Scientist: How does this starting antibody Fv sit on its target, a CspA family cold shock protein from Micromonosporaceae?

Target: MQGTIANFDPETRSGSLLLDDGTPLAFGADAFNRSGLRLLRLGQRVTVESDATGVVWRVLIPGVA

Starting design: VH: EVQLVESGGGLVQPGGSLRLSCAASGFEEDVEHDSWVRQAPGKGLEWVANIDPYTGDEYYLDSLKGRFTISRDNAKNSLYLQMNSLRAEDTAVYYCARHYHDSKGVMFPWGQGTLVTVSS VL: DIQMTQSPSSLSASVGDRVTITCRASQGFHNLVAWYQQKPGKAPKLLLYAAPSLHSGVPSRFSGSGSGTDFTLTISSLQPEDFATYYCQQLTSPAKTFGQGTKVEIK

Computed backbone of the complex, before any changes:
Amino acid sequence: MQGTIANFDPETRSGSLLLDDGTPLAFGADAFNRSGLRLLRLGQRVTVESDATGVVWRVLIPGVA
Amino acid sequence: EVQLVESGGGLVQPGGSLRLSCAASGFEEDVEHDSWVRQAPGKGLEWVANIDPYTGDEYYLDSLKGRFTISRDNAKNSLYLQMNSLRAEDTAVYYCARHYHDSKGVMFPWGQGTLVTVSS
Amino acid sequence: DIQMTQSPSSLSASVGDRVTITCRASQGFHNLVAWYQQKPGKAPKLLLYAAPSLHSGVPSRFSGSGSGTDFTLTISSLQPEDFATYYCQQLTSPAKTFGQGTKVEIK
């Protein structure tokens, strides 16, 4: 799925995003750390991987494997 | 379902070392993290350490950093805790715990625990 | 690290009572929380993950709510098997810290 970063707290390395359908999702530090990125900016486009309960477990830049 | 079994606990003198092992069996798909959690007699749960199997990053309770080392053998699907310079306050039941998910759900299996007693 | 403050530390209740346990995270806007039940001599058992999601096989009398820093576990009608100690755990930061626990005892 794809979405847009709505909030990122660099101290906790967690935040929130909006999926393209408008669904808000939270993500924790583990999901961010698995991206290999140093930070996420407000408005950044991301690919989102979620578990079966809908919790985000990984965030990626679109087109980066 | 994944089942976890801890081993390596026992009686040890202060300043000693122990290595705890956790063997995982059963099918699993995506492991979120592996943890050691301890519980001193009559006390609550205390997180000890995590390892992220995806990044390899290790995280420790601040007071234990430098004395305890978490590690994972991906080939054996095993988790380890090397405990050095043991103190009386490290006396506890040590649990391994896993967070993983598959298409059907999210799973948080725990082992039965292994007792570590640090006493002179 | 994110500290989890759980309350009450203990409570006494009767079968059929409604029980509410709270956890507060010291920081974070979007905390992820799990709830566990532990009986004496046993490993903890997951009840709820990222509320309101019940773990498979958990009775529907258990429910979770909350967001931000404040989280609640509710048992709508206490049963004899529910006398146990309950813990919250934050899953937001890499340091997966626990609350201090709430012991639910028979009145």

Colleague: Structures and binding effects here all come from a prediction model, not from measurement. H: and L: mark the binder's heavy and light chains, numbered sequentially.

H:Glu32 and H:Asp52 form salt bridges with target Arg34, which H:Tyr54 and H:Thr55 also touch. CDR-H3 and L:Tyr49 cover target Asp51, Thr53, Val55 and Trp57. L:His30 rests on target Gly15 and Ser16, while CDR-L3 meets target Ala29 and Asp30.

Scientist: What does H:E32N do?

Colleague: Computed binding goes up, and this candidate becomes the parent sequence. This CDR-H1 position keeps its backbone hydrogen bond to target Arg34 but loses the salt bridge and its contact with target Trp57. Removing a negative charge near target Asp51 probably outweighs those losses.

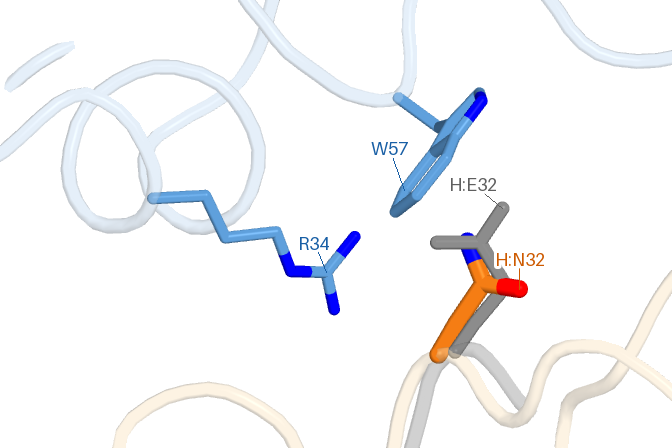
H:E32N beside target Arg34 and Trp57, with the old side chain gray, the new one orange and target residues blue. In every panel, a dashed line is a polar contact in that particular model; the text counts only contacts that most of the models share.

Scientist: And H:Y54R + H:T55S + L:L32M?

Colleague: Predicted affinity falls. The methionine rests against target Val55, but the pose shifts, both CDR-H2 positions stop packing against target Arg34, and H:Asp52 loses its salt bridge. Repulsion between the new arginine and target Arg34 may contribute.

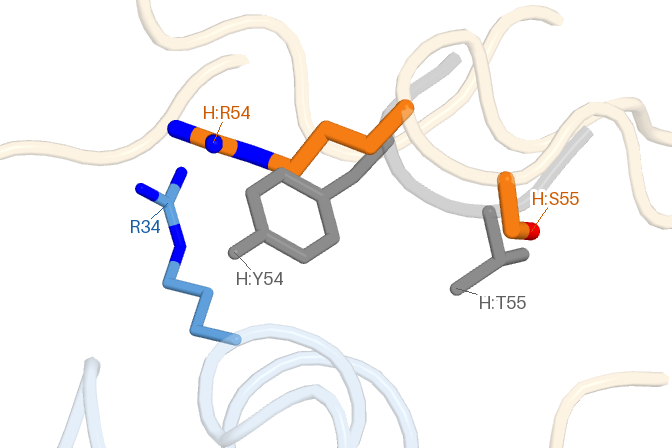
H:Y54R + H:T55S near target Arg34, with the old binder superposed on the new pose.

Scientist: What about H:D102S + H:V106I + L:L32D?

Colleague: Computed binding drops sharply, leaving no reliable pose. In the parent sequence, H:Val106 lies against target Asp51 and Thr53, H:Asp102 grazes target Ala52, and L:Leu32 borders a largely nonpolar patch. Aspartate may suit that patch poorly, but the effects cannot be separated.

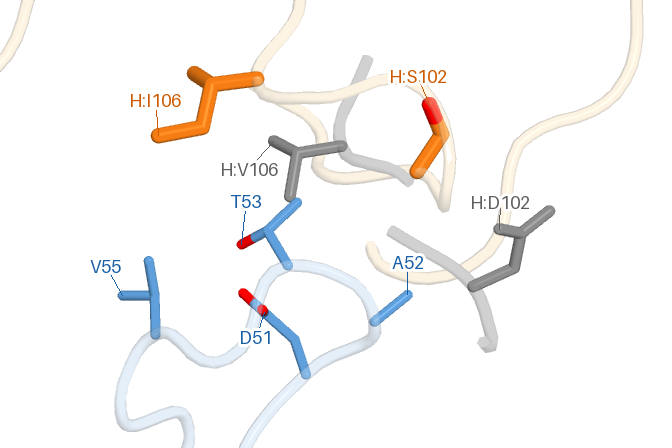
H:D102S + H:V106I with target Asp51, Ala52, Thr53 and Val55.

Scientist: How does H:V31D + H:D52G + L:L32V fare?

Colleague: It is predicted to bind far more weakly and cannot be placed with confidence. H:Val31 has no stable contact to lose, but glycine removes a salt bridge partner for target Arg34, and valine shortens a side chain that already scarcely reaches the target. Either could matter.

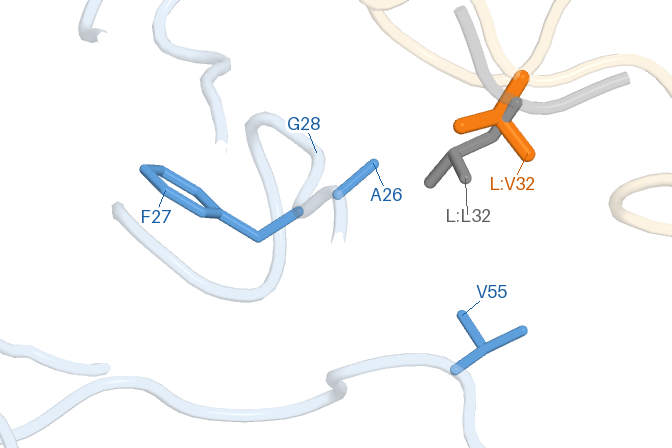
L:L32V, superposed on the earlier pose, near target Ala26, Phe27, Gly28 and Val55.

Scientist: And H:G105N + L:S53G + L:P94V?

Colleague: Predicted affinity falls steeply. Proline's packing against target Ala29 gives way to glancing contacts, the asparagine only brushes target Val55, and the glycine loses a faint touch on target Thr53. Elsewhere, contacts with target Asp51 and Trp57 disappear, suggesting a wider loosening.

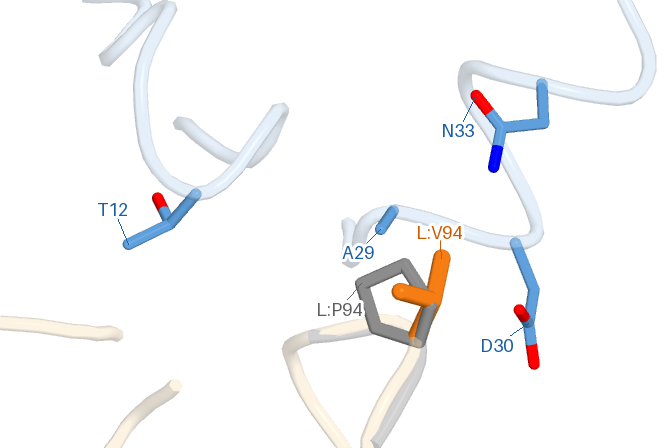
L:P94V with target Thr12, Ala29, Asp30 and Asn33.

Scientist: What happens with L:L32I alone?

Colleague: Computed binding goes down. Isoleucine in CDR-L1 settles against target Phe27, which leucine only grazes, and H:His33 gains a hydrogen bond to target Asp30. However, L:Tyr49 leaves target Thr53, which may cost more.

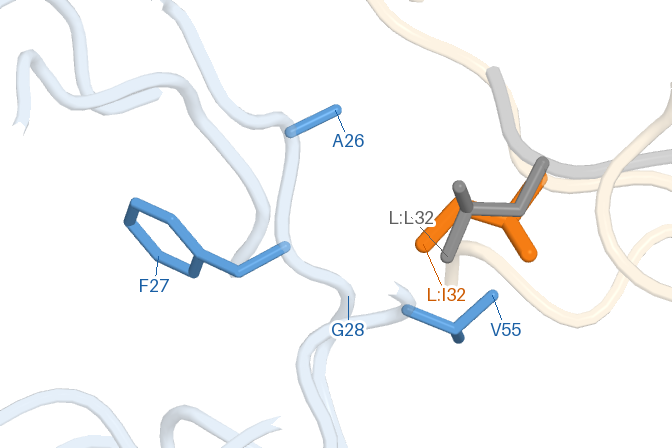
L:L32I facing target Ala26, Phe27, Gly28 and Val55.

Scientist: And L:A50G, in CDR-L2?

Colleague: It is predicted to be damaging. A slight contact with target Val55 goes, and L:Tyr49 loses its hold on target Asp51 and Thr53, although L:Phe29 reaches target Asn7. Alanine may help keep the neighboring tyrosine in place.

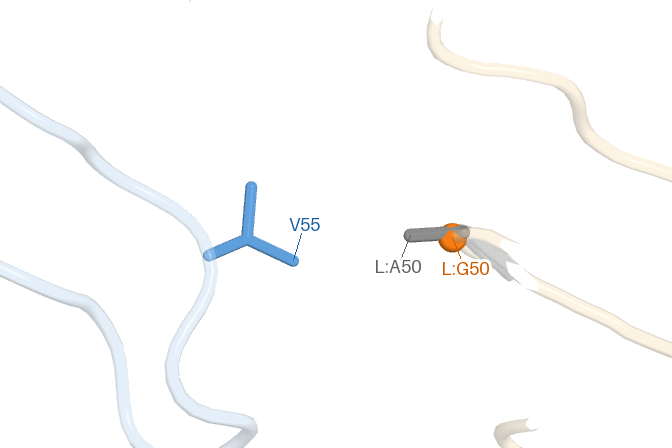
L:A50G beside target Val55.

Scientist: What of H:D52Q + L:H30L + L:L32F?

Colleague: Predicted binding is much weaker, with no dependable pose. The substitutions remove a charge paired with target Arg34, replace the histidine lying on target Gly15 and Ser16, and add bulk near target Phe27. None can be singled out.

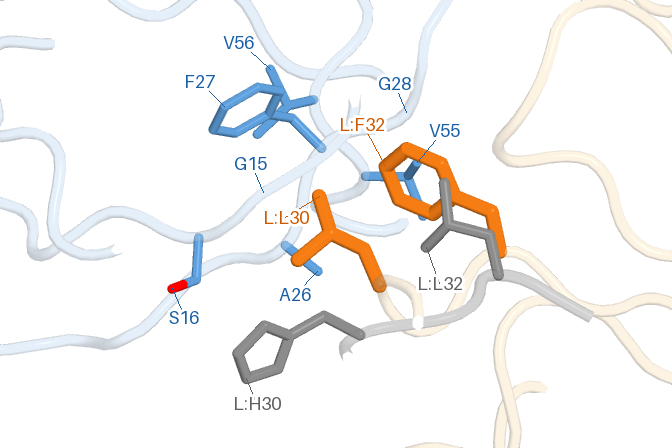
L:H30L + L:L32F, superposed on the earlier pose, near target Gly15, Ser16, Phe27 and Val55.

Scientist: What does L:F29S do?

Colleague: Computed binding goes down a long way. Neither side chain steadily touches the target, so the effect looks indirect. H:Val106 and L:Tyr49 both lose target Asp51, while H:His33 gains a hydrogen bond to target Asp30.

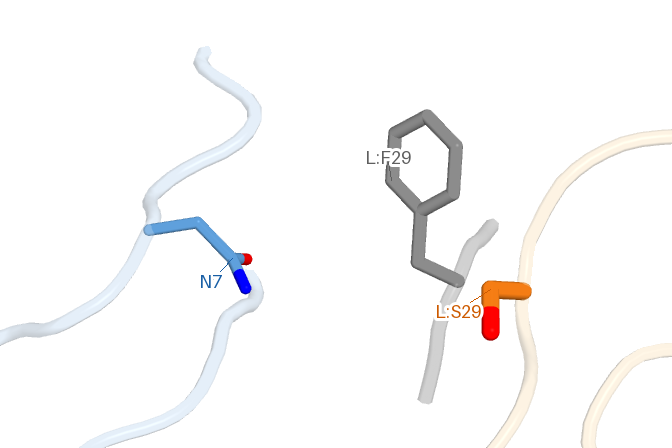
L:F29S near target Asn7.

Scientist: And H:D102F + L:F29S + L:L32I?

Colleague: Predicted affinity rises, and all three enter the parent sequence. L:Ser29 now hydrogen bonds to target Asn7, and L:Ile32 fits against target Ala26 and Phe27. H:Phe102 only brushes target Ala52, as the aspartate does. Since each light chain substitution is unfavorable alone, context evidently matters. Removing an acid from the loop facing target Asp51 might help, but no candidate isolates that change.

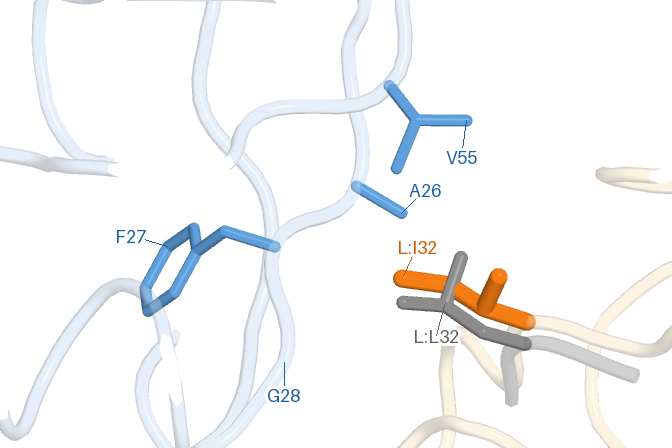
L:L32I among target Ala26, Phe27, Gly28 and Val55.

Scientist: How about H:Y54E?

Colleague: This candidate is predicted to bind more weakly. Glutamate forms salt bridges with target Arg34 and Arg58 but gives up tyrosine's packing against target Trp57. Charge pairs must compete with water, and may not repay the lost aromatic contact.

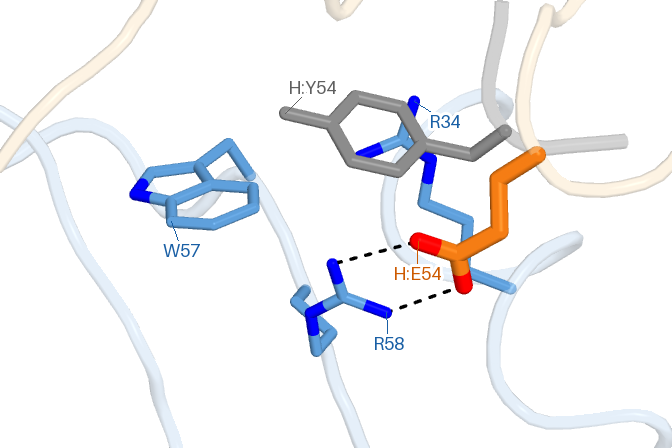
H:Y54E with target Arg34, Trp57 and Arg58.

Scientist: And L:H30L by itself?

Colleague: It is predicted to be severely damaging. Histidine lies against target Asn7, Gly15 and Ser16, whereas leucine finds no lasting contact. L:Gln27 also leaves target Thr12, and L:Ser29 loses its hydrogen bond. A flat, polar ring seems to anchor CDR-L1 on this polar surface.

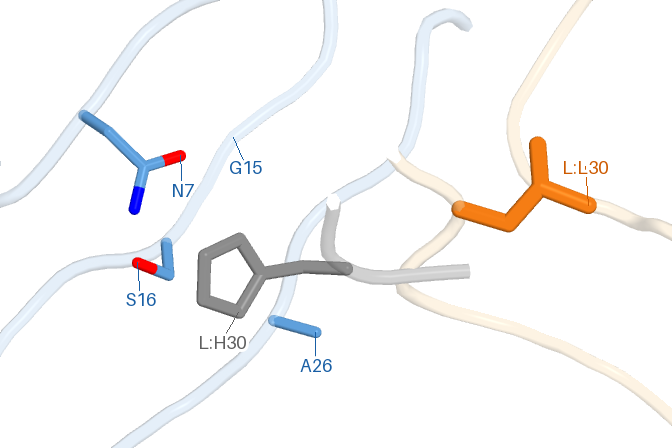
L:H30L with target Asn7, Gly15, Ser16 and Ala26.

Scientist: What comes of L:P94S?

Colleague: The candidate is predicted to bind more tightly and becomes the parent sequence. In CDR-L3, proline's packing against target Ala29 is exchanged for hydrogen bonds to target Asp30 and Asn33. The hydroxyl probably satisfies these polar neighbors as neither proline nor valine can.

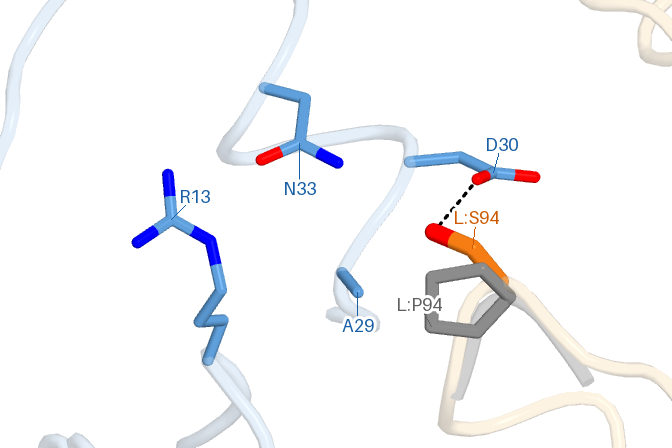
L:P94S with target Arg13, Ala29, Asp30 and Asn33.

Scientist: And H:Y54F?

Colleague: Computed binding goes down. Phenylalanine lies against target Arg34 and Trp57 just as tyrosine does, so the contacts do not explain why the hydroxyl matters.

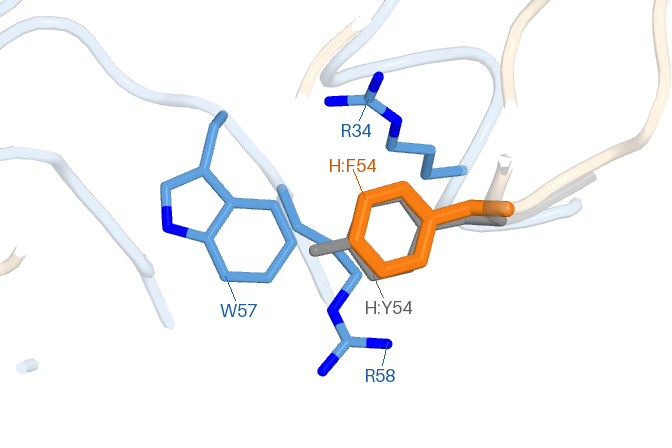
H:Y54F beside target Arg34, Trp57 and Arg58.

Scientist: What does L:T92L do?

Colleague: Predicted affinity falls. The backbone hydrogen bond to target Ala29 survives and leucine adds contact with target Ser14, but L:Ser29 and L:His30 lose target Asn7, and L:Ile2 loses target Thr12. The larger side chain may displace CDR-L1.

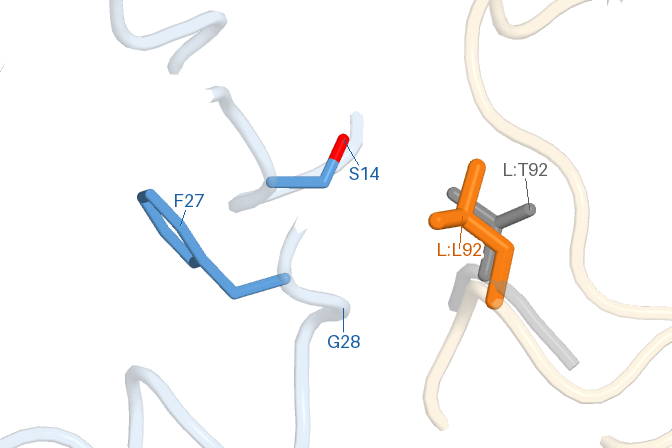
L:T92L near target Ser14, Phe27 and Gly28.

Scientist: How does L:K96Y fare?

Colleague: Weaker binding is predicted. Tyrosine touches and hydrogen bonds to target Asp30, but lysine's salt bridge is gone. A positive charge probably suits this spot, especially with H:Asp52 also close to that target acid.

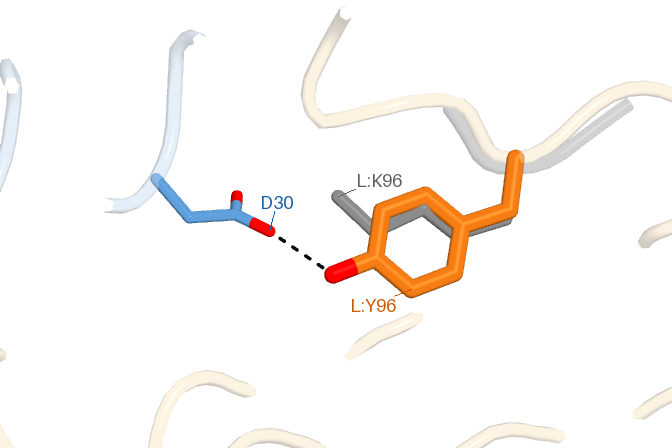
L:K96Y beside target Asp30.

Scientist: And H:G105S?

Colleague: It is predicted to be tolerated, with computed binding about unchanged, and is not carried forward. Serine, like glycine, only grazes target Ala52 from CDR-H3.

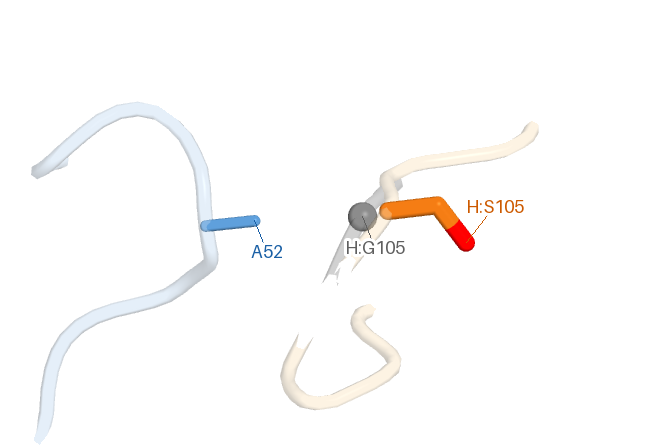
H:G105S near target Ala52.

Scientist: Which design is best overall?

Colleague: The one carrying H:E32N + H:D102F + L:F29S + L:L32I + L:P94S. It is predicted to bind far more tightly than the start, with moderate confidence in the modelled interface.

Final design: VH: EVQLVESGGGLVQPGGSLRLSCAASGFEEDVNHDSWVRQAPGKGLEWVANIDPYTGDEYYLDSLKGRFTISRDNAKNSLYLQMNSLRAEDTAVYYCARHYHFSKGVMFPWGQGTLVTVSS VL: DIQMTQSPSSLSASVGDRVTITCRASQGSHNIVAWYQQKPGKAPKLLLYAAPSLHSGVPSRFSGSGSGTDFTLTISSLQPEDFATYYCQQLTSSAKTFGQGTKVEIK

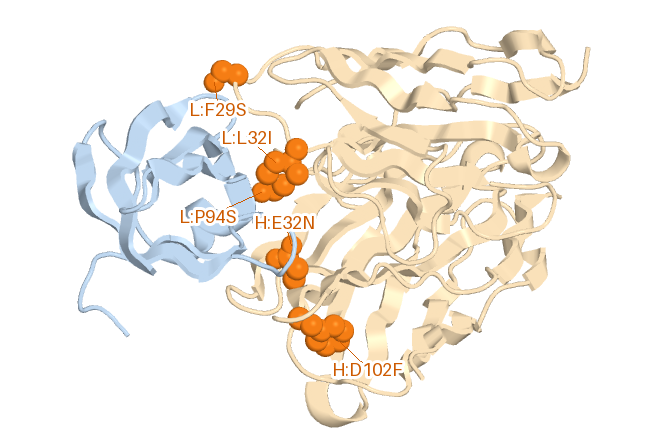
The final complex, with the target pale blue, the binder pale orange and side chains that differ from the start as orange spheres.

Scientist: So what does this target want from a binder?

Colleague: Around target Arg34, the predictions favor neutral H:Asn32, acidic H:Asp52 and aromatic H:Tyr54 with its hydroxyl. Target Asp30 is best met by positive L:Lys96 and small, polar L:Ser94, which also reaches target Asn33. In CDR-L1, they favor the L:His30 ring, while polar L:Ser29 and nonpolar L:Ile32 show a benefit only in combination with H:Phe102. H:Val106 and L:Tyr49 should stay against target Asp51 and Thr53.

The predictions argue against glutamate in place of H:Asn32, leucine in place of L:His30 or L:Thr92, and glycine in place of L:Ala50. A new contact should always be weighed against those it displaces.